# Reading a nanobody interface on a YcfA family protein

The starting design is a nanobody set against a YcfA family protein from an Anaerolineae bacterium. All structures and outcomes here come from computer prediction, not from an assay.

Target: MRWKNIKARDLQILIGKLDLKDGKNRSAPHRKYWYYLDGKKHHRITLPNIHGGSGSISTGFLQKIRNQLSVTNPQFIDLINCPLSAKEYEKIIRNK

Starting binder: QVQLQESGGGLVQAGSSLRLACAATGSISSLNHIGWYRQAPGKQRGMVAIIARDGDTYYADSVKGRFTISRDNAKNTVYLQMNSLKPEDTATYYCHARYVNYYGDDYDIYDYWGQGTQVTVSS

Modelled complex:
Amino acid sequence: MRWKNIKARDLQILIGKLDLKDGKNRSAPHRKYWYYLDGKKHHRITLPNIHGGSGSISTGFLQKIRNQLSVTNPQFIDLINCPLSAKEYEKIIRNK
Amino acid sequence: QVQLQESGGGLVQAGSSLRLACAATGSISSLNHIGWYRQAPGKQRGMVAIIARDGDTYYADSVKGRFTISRDNAKNTVYLQMNSLKPEDTATYYCHARYVNYYGDDYDIYDYWGQGTQVTVSS
């Protein structure tokens, strides 16, 4: 599945929506974030350096992000484009 | 088709408040999300705050607790209340809206941008 018009700055929505917390590894072109559940680190998500804002993201990298989020392709699109809420994402994670 | 016009920017001292408004043509209740991005000189546009169709709001970490986004569907307007302003909040603030048209297994994304309003925060 191809993800049309998903740019690095669109991934900032994920950080804000899911309250992802930045890891401390600053040496790589990618940043690592943690999704927290019940106040504890649950799983890690690797994002491109999104300070660039408008750059394209490879399909392979988007697939990696989707896999780390543990969502389907339609859920990934809906998570970024906002039909899928943070509470709905929490339910997805708790049912795994 | 959606057109967006920002207002409310200005020059203020650190610690002050400002309220930005984004007036839209066309109904904003049908948009997937609408909100604010900002761009400082030499930097890329970054997300500040968005409000989703269902009313959920999301913020960049740098503005959480200081900025509040709200929507008035009757006036077809989105607001950004900016409190406790800091010099690092200095930027051009852009209203942005996204509409996604789903059909079958596919979709089209439509992005709308305003012209921007300047916010300058002096120390």
């Amino acid at each position: 599945m191809r993800w049309k018009n998903i740019k690095a700055r669109d991934l900032q929505i994920l950080i804000g929506k899911l309250d992802l917390k930045d890891g401390k590894n600053r040496s790589a072109p990618h940043r690592k974030y943690w999704y927290y559940l019940d106040g504890k680190k649950h799983h890690r998500i690797t994002l491109p350096n999104i300070h660039g804002g408008s750059g394209s993201i490879s399909t392979g990298f988007l697939q990696k992000i989707r896999n780390q989020l543990s969502v389907t392709n339609p859920q990934f699109i809906d998570l970024i484009n906002c039909p899928l809420s943070a509470k709905e994402y929490e339910k997805i994670i708790r049912n795994k | 088709q959606v057109q967006l016009q920002e207002s409310g920017g200005g020059l203020v001292q650190a610690g002050s408040s400002l309220r930005l408004a984004c007036a839209a043509t066309g109904s904003i209740s049908s948009l997937n999300h609408i909100g604010w991005y900002r761009q400082a000189p030499g930097k890329q546009r970054g997300m500040v705050a968005i409000i989703a169709r269902d009313g959920d709001t999301y913020y960049a970490d740098s503005v959480k607790g200081r900025f509040t986004i709200s929507r008035d569907n009757a006036k077809n307007t989105v607001y950004l209340q900016m409190n406790s302003l800091k010099p690092e909040d200095t930027a051009t603030y852009y209203c942005h809206a996204r509409y996604v048209n789903y059909y079958g297994d596919d979709y089209d994304i439509y992005d709308y941008w305003g012209q921007g309003t300047q916010v300058t925060v002096s120390s």

Numbering runs sequentially along each chain, without an antibody scheme. The binder's CDR1 meets target Asn81 and Cys82, while CDR2 lies against Cys82 and the helix bearing Ile13 and Lys17. CDR3 reaches target Lys4, Asp10, Asp78 and Asn81, and the framework touches Arg9, Gln12 and Asp19.

Every change is in the binder. Each variant is built on and compared with the parent sequence, the best design so far.

## CDR2 and CDR3 contacts

Q: Binder Tyr58 in CDR2 rests on target Gly16 and Lys17, and Ile109 in CDR3 on target Asn5. Would p.Tyr58Phe with p.Ile109Tyr be a predicted gain or loss for binding?

A: Neither, so the parent stays. Phe58 adds target Cys82 to the old contacts and Tyr109 adds target Lys4, but binder Asn32 loses a hydrogen bond to the target. The Tyr58 hydroxyl seems dispensable in this pairing.

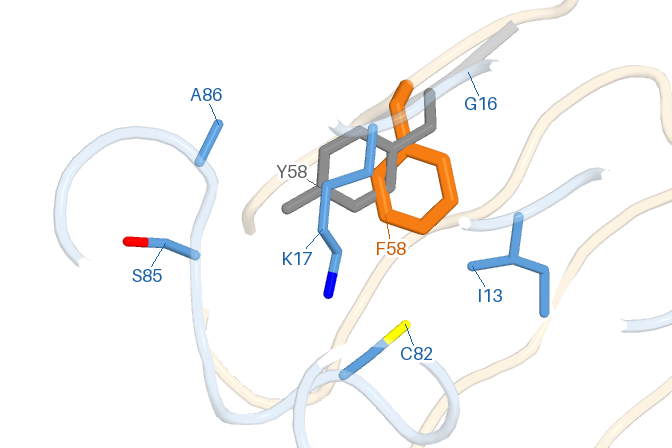
The p.Tyr58Phe change near target Gly16, Lys17 and Cys82, with the old side chain gray, the new one orange and target residues blue. Dashes in these pictures mark polar contacts in a single prediction; the text follows the consensus of the predictions, so the two can differ.

Q: Binder Tyr59 in CDR2 grazes target Gly16, and Val100 in CDR3 lies against target Asn81. Does p.Tyr59Gln with p.Val100Gln weaken or strengthen the modelled association?

A: It does neither, and the parent is kept. Gln59 remains marginal, while Gln100 adds a hydrogen bond to target Asn81. That bond may only repay the cost of displacing water.

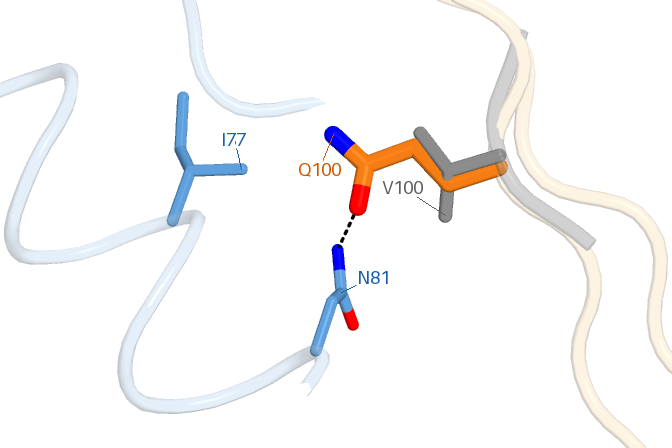
The p.Val100Gln change beside target Ile77 and Asn81.

Q: Binder Leu31 in CDR1 has no lasting target contact, and Ile109 touches target Asn5. Is p.Leu31Met with p.Ile109Arg expected to hurt binding?

A: No, it is predicted to help, and both changes enter the parent sequence. Met31 makes no lasting contact either, but Arg109 forms a salt bridge with target Asp10. Charge pairing is a plausible reason, although neither change is tested alone.

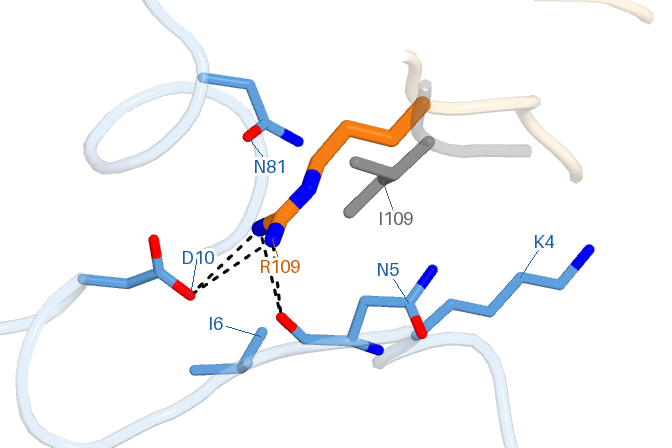
The p.Ile109Arg change near target Lys4, Asn5 and Asp10.

Q: Binder Tyr107 in CDR3 lies against target Lys4 and Ile77 and hydrogen-bonds with the Lys4 backbone. Is p.Tyr107Phe positive, negative or null for predicted affinity?

A: Strongly negative, most likely, so Tyr107 stays. Phe107 touches target Asn5 and Ile77 without those hydrogen bonds. Binder Asp106 switches its salt bridge from target Lys4 to Arg2, and binder Arg98 loses its bond to target Asn81. Removing the ring's polar group seems to make the loop settle differently.

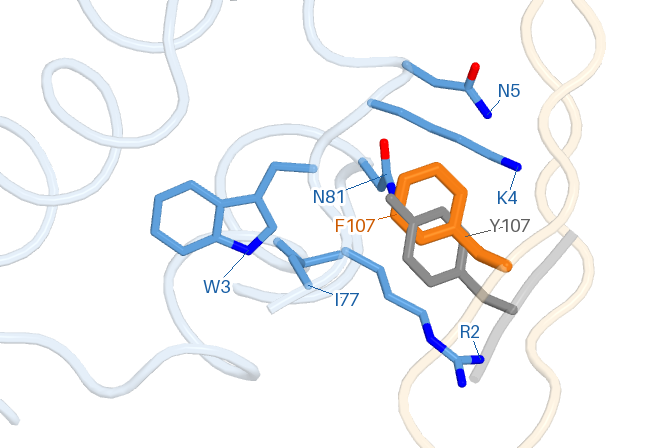
The p.Tyr107Phe change among target Lys4, Asn5 and Ile77.

## Around target Asn81 and Cys82

Q: Binder Asn32 in CDR1 hydrogen-bonds to the backbone of target Asn81. Arg98 in CDR3 also bonds to Asn81 and pairs with target Asp10. Does p.Asn32Thr with p.Arg98Pro retain, exceed or fall short of the parent's computed binding?

A: It falls far short and is dropped. No reliable placement emerges. Proline cannot replace arginine's charge or hydrogen bonds and may distort the loop, but Thr32 could share the blame.

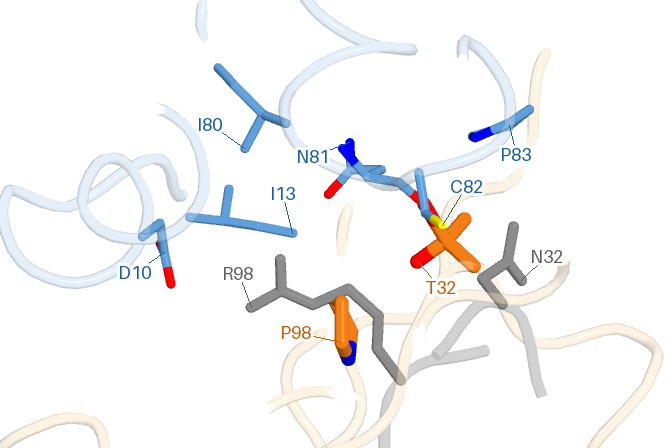
The p.Asn32Thr and p.Arg98Pro changes near target Asp10, Asn81 and Cys82.

Q: Binder His33 in CDR1 sits against target Asn81 and Cys82. How does p.His33Lys compare with the parent in predicted affinity?

A: It outperforms the parent and replaces it. Lys33 keeps the Cys82 contact and hydrogen-bonds to the backbone of target Ile80, while binder Met47 and Tyr58 now reach target Ile13. A long, flexible amine probably suits the backbone carbonyl at this helix end.

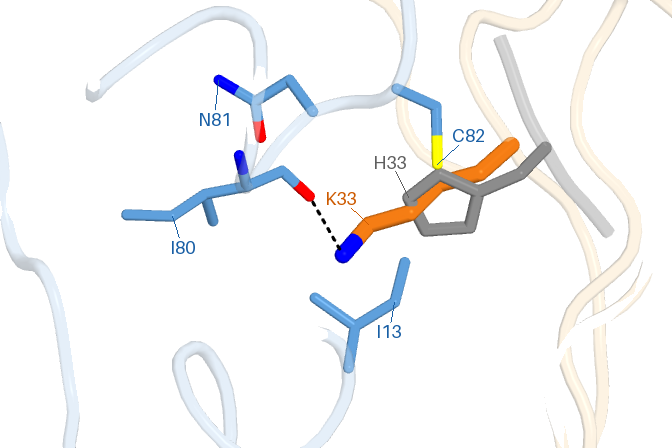
The p.His33Lys change beside target Ile80, Asn81 and Cys82.

Q: Binder Ala52 in CDR2 nestles against target Cys82. Would p.Ala52Thr be a gain or a loss for modelled binding?

A: A large loss, so Ala52 remains. The complex has no dependable predicted arrangement. The spot is probably too tight for a branched side chain.

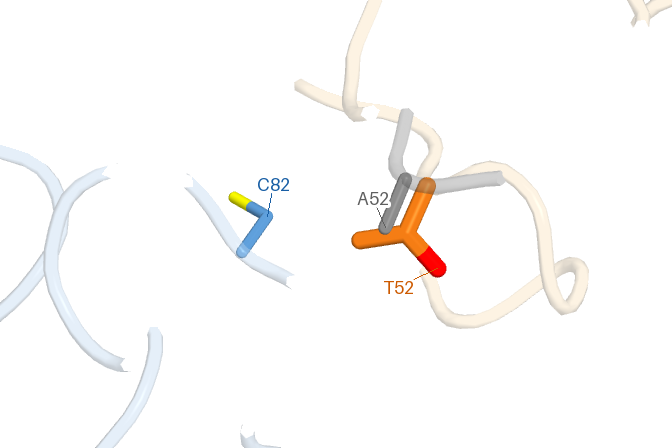
The p.Ala52Thr change next to target Cys82.

Q: Binder Lys33 contacts target Ile80 and Cys82, while Tyr103 in CDR3 brushes target Lys4. Does p.Lys33Leu with p.Tyr103Gly weaken or strengthen the predicted association?

A: It weakens it, and the parent stands. Leu33 still touches target Cys82 but cannot bond to Ile80, and Gly103 has no lasting contact. Binder Arg98 and Arg109 also lose hydrogen bonds. The missing amine may be responsible, though glycine could loosen CDR3 too.

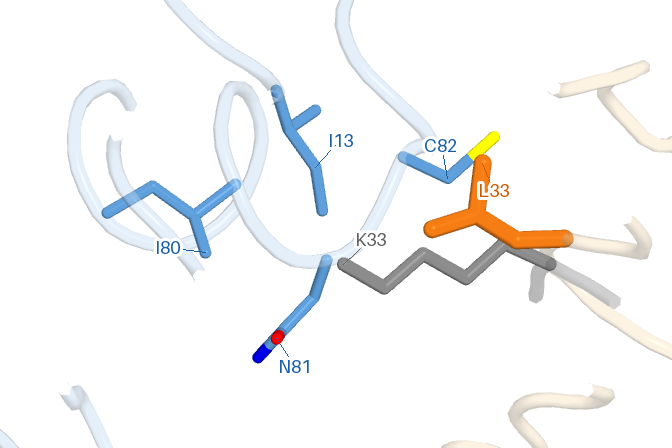
The p.Lys33Leu change beside target Ile80 and Cys82.

## CDR3 and its neighbouring loops

Q: Binder Asp108 in CDR3 now only skims target Lys4. Does p.Asp108Glu hurt computed binding?

A: No, it is essentially neutral, and Asp108 is kept. Glu108 finds no steady partner, suggesting that this position contributes little in the current parent.

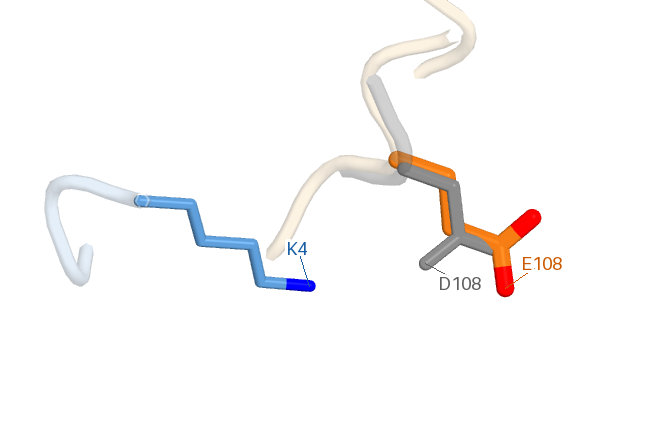
The p.Asp108Glu change near target Lys4.

Q: Binder Asp54 in CDR2 has no lasting target contact. Tyr107 touches target Met1, Lys4 and Ile77 and bonds to the Arg2 and Lys4 backbone. Is p.Asp54Tyr with p.Tyr107Lys positive, negative or null for expected affinity?

A: Strongly negative, most likely, and both are discarded. The model cannot place this variant with confidence. Lys107 gives up the ring and brings positive charge toward target Arg2 and Lys4, a plausible penalty, but bulky Tyr54 may also matter.

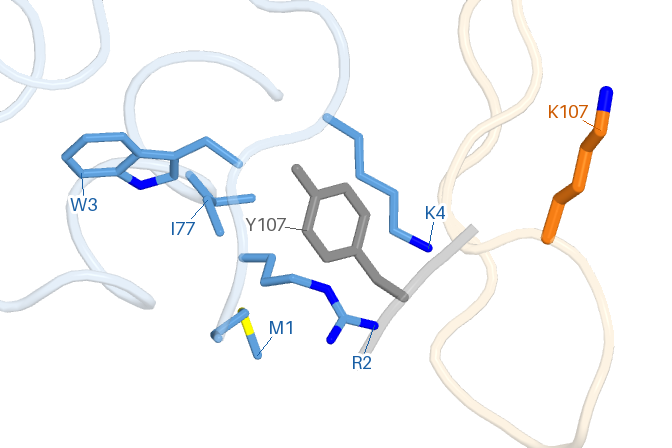
The p.Tyr107Lys change, laid onto the parent's pose, near target Arg2, Lys4 and Ile77.

Q: Binder Arg109 pairs with target Asp10 and hydrogen-bonds to the backbone of target Lys4 and Asn5. Does p.Arg109Asp retain, exceed or fall short of the parent's predicted binding?

A: It falls short, so Arg109 stays. Asp109 only grazes target Lys4 and Asn5. This single change suggests that arginine's reach and charge matter, since a short acid cannot pair with target Asp10.

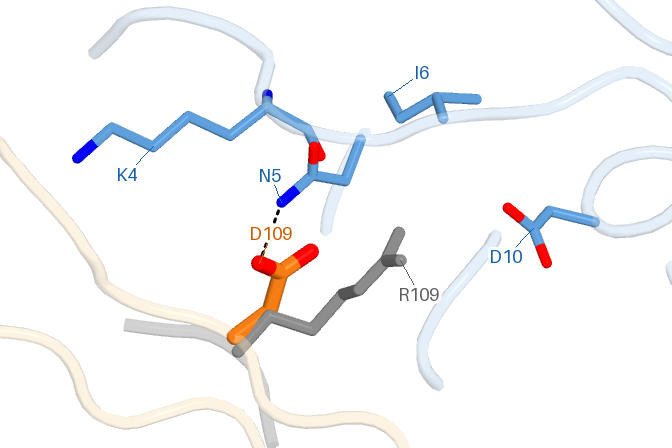
The p.Arg109Asp change near target Lys4, Asn5 and Asp10.

Q: Binder Lys33 bonds to target Ile80 and touches Cys82, whereas Tyr99 in CDR3 has no steady target contact. How does p.Lys33Ser with p.Tyr99Arg compare with the parent in modelled affinity?

A: It falls far below the parent, which is retained. No trustworthy complex emerges. Serine is probably too short to do lysine's job, although Arg99 might independently disturb CDR3.

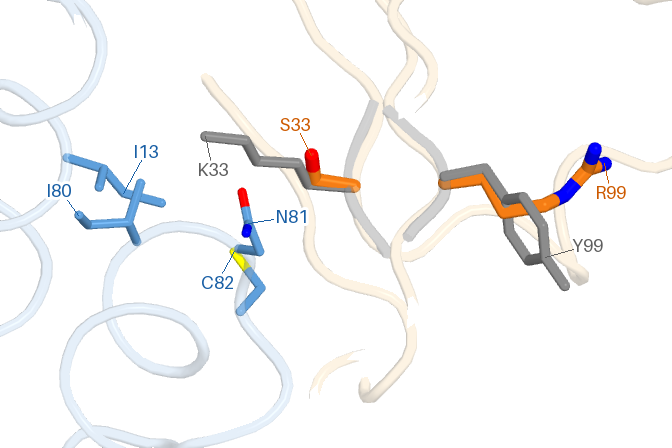
The p.Lys33Ser and p.Tyr99Arg changes, laid onto the parent's pose, with target Ile80, Asn81 and Cys82.

Q: Binder Asp54 lacks a steady partner, while Tyr102 in CDR3 touches target Met1 and hydrogen-bonds to target Asp78. Would p.Asp54Thr with p.Tyr102Arg be a predicted gain or loss for binding?

A: A gain, and both changes carry forward. Neither new residue holds a lasting target contact, and binder Gln44 and Asp106 each lose interactions. The contacts do not explain this result, and neither change can be credited alone.

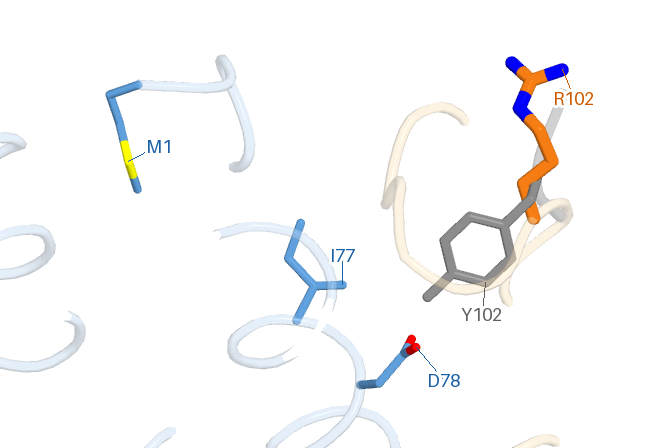
The p.Tyr102Arg change near target Met1, Ile77 and Asp78.

## Along the target's helices

Q: Binder Tyr58 lies across target Ile13 and Lys17, and Asp105 in CDR3 brushes target Ile77. Does p.Tyr58Gln with p.Asp105Ala weaken or strengthen the computed association?

A: It weakens it greatly, so the parent stays. The binder's placement becomes uncertain. Since Phe58 is tolerated in an earlier pairing, losing the aromatic ring is a likely cause, though Ala105 cannot be excluded.

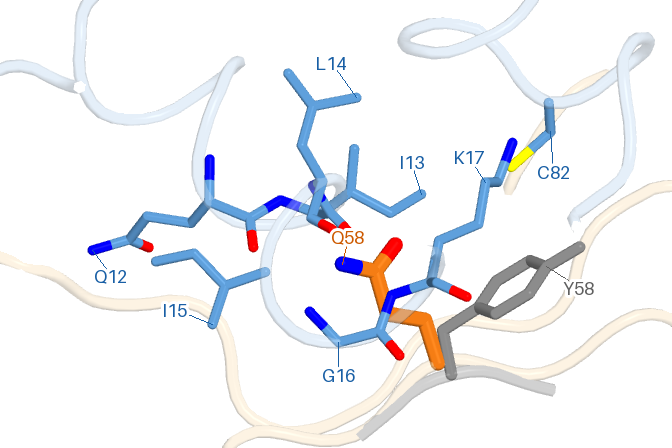
The p.Tyr58Gln change, laid onto the parent's pose, near target Ile13, Gly16 and Lys17.

Q: In CDR3, the backbone of binder Gly104 hydrogen-bonds to target Asp78, and Tyr107 now rests on target Trp3. Is p.Gly104Thr with p.Tyr107Trp expected to hurt binding?

A: No, the prediction is essentially neutral, and the parent is kept. Thr104 has no steady contact, while Trp107 meets target Arg2, Pro74 and Ile77. The broader ring may offset the lost bond. Like tyrosine, and unlike phenylalanine, it also carries a polar group.

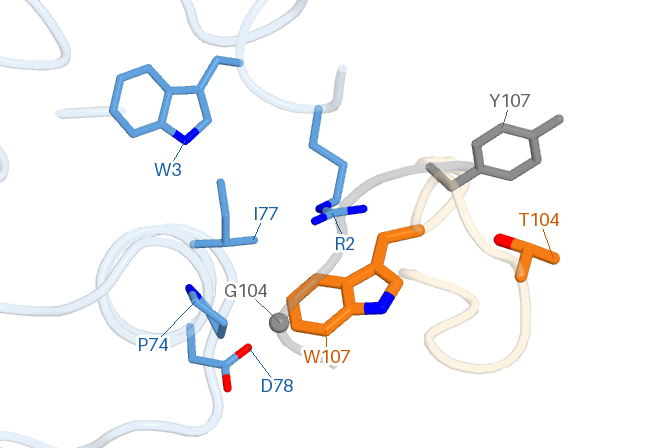
The p.Tyr107Trp and p.Gly104Thr changes near target Arg2, Pro74, Ile77 and Asp78.

Q: Binder Ile50 in CDR2 presses against target Ile13. Is p.Ile50Val positive, negative or null for predicted affinity?

A: Null, most likely, so Ile50 stays. Val50 keeps the same contact, suggesting that either branched hydrophobic side chain is enough.

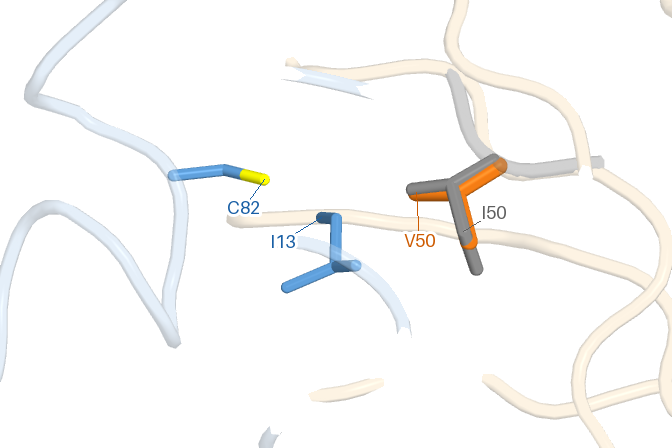
The p.Ile50Val change beside target Ile13 and Cys82.

## What this target wants

The best design carries p.Leu31Met, p.His33Lys, p.Asp54Thr, p.Tyr102Arg and p.Ile109Arg. Its interface is modelled with confidence, and its predicted binding is far better than the starting design's.

Final binder: QVQLQESGGGLVQAGSSLRLACAATGSISSMNKIGWYRQAPGKQRGMVAIIARTGDTYYADSVKGRFTISRDNAKNTVYLQMNSLKPEDTATYYCHARYVNRYGDDYDRYDYWGQGTQVTVSS

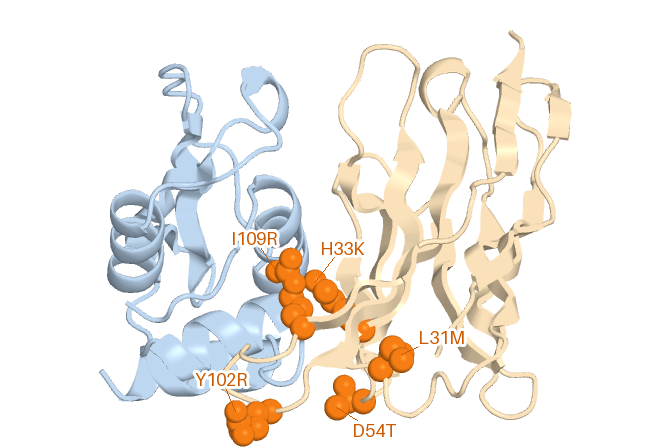
The whole final complex, with the target pale blue, the binder pale orange and side chains that differ from the start as orange spheres.

The predictions favor long, positively charged side chains at three binder positions. Lys33 reaches the backbone of target Ile80, Arg98 engages target Asp10 and Asn81, and Arg109 also pairs with Asp10. Binder Asp106 and Lys64 add salt bridges to target Lys4 and Asp19, respectively, though neither position is varied.

Against target Ile13, Lys17 and Cys82, the predictions favor isoleucine or valine at binder position 50, a small alanine at 52 and an aromatic ring at 58. Binder position 107 appears to want a ring with a polar group, either tyrosine or possibly tryptophan.

The clearest changes to avoid in the binder, each tested alone, are threonine at 52, phenylalanine at 107 and aspartate at 109. Paired changes also argue, less directly, against leucine or serine at 33, glutamine at 58, proline at 98 and lysine at 107.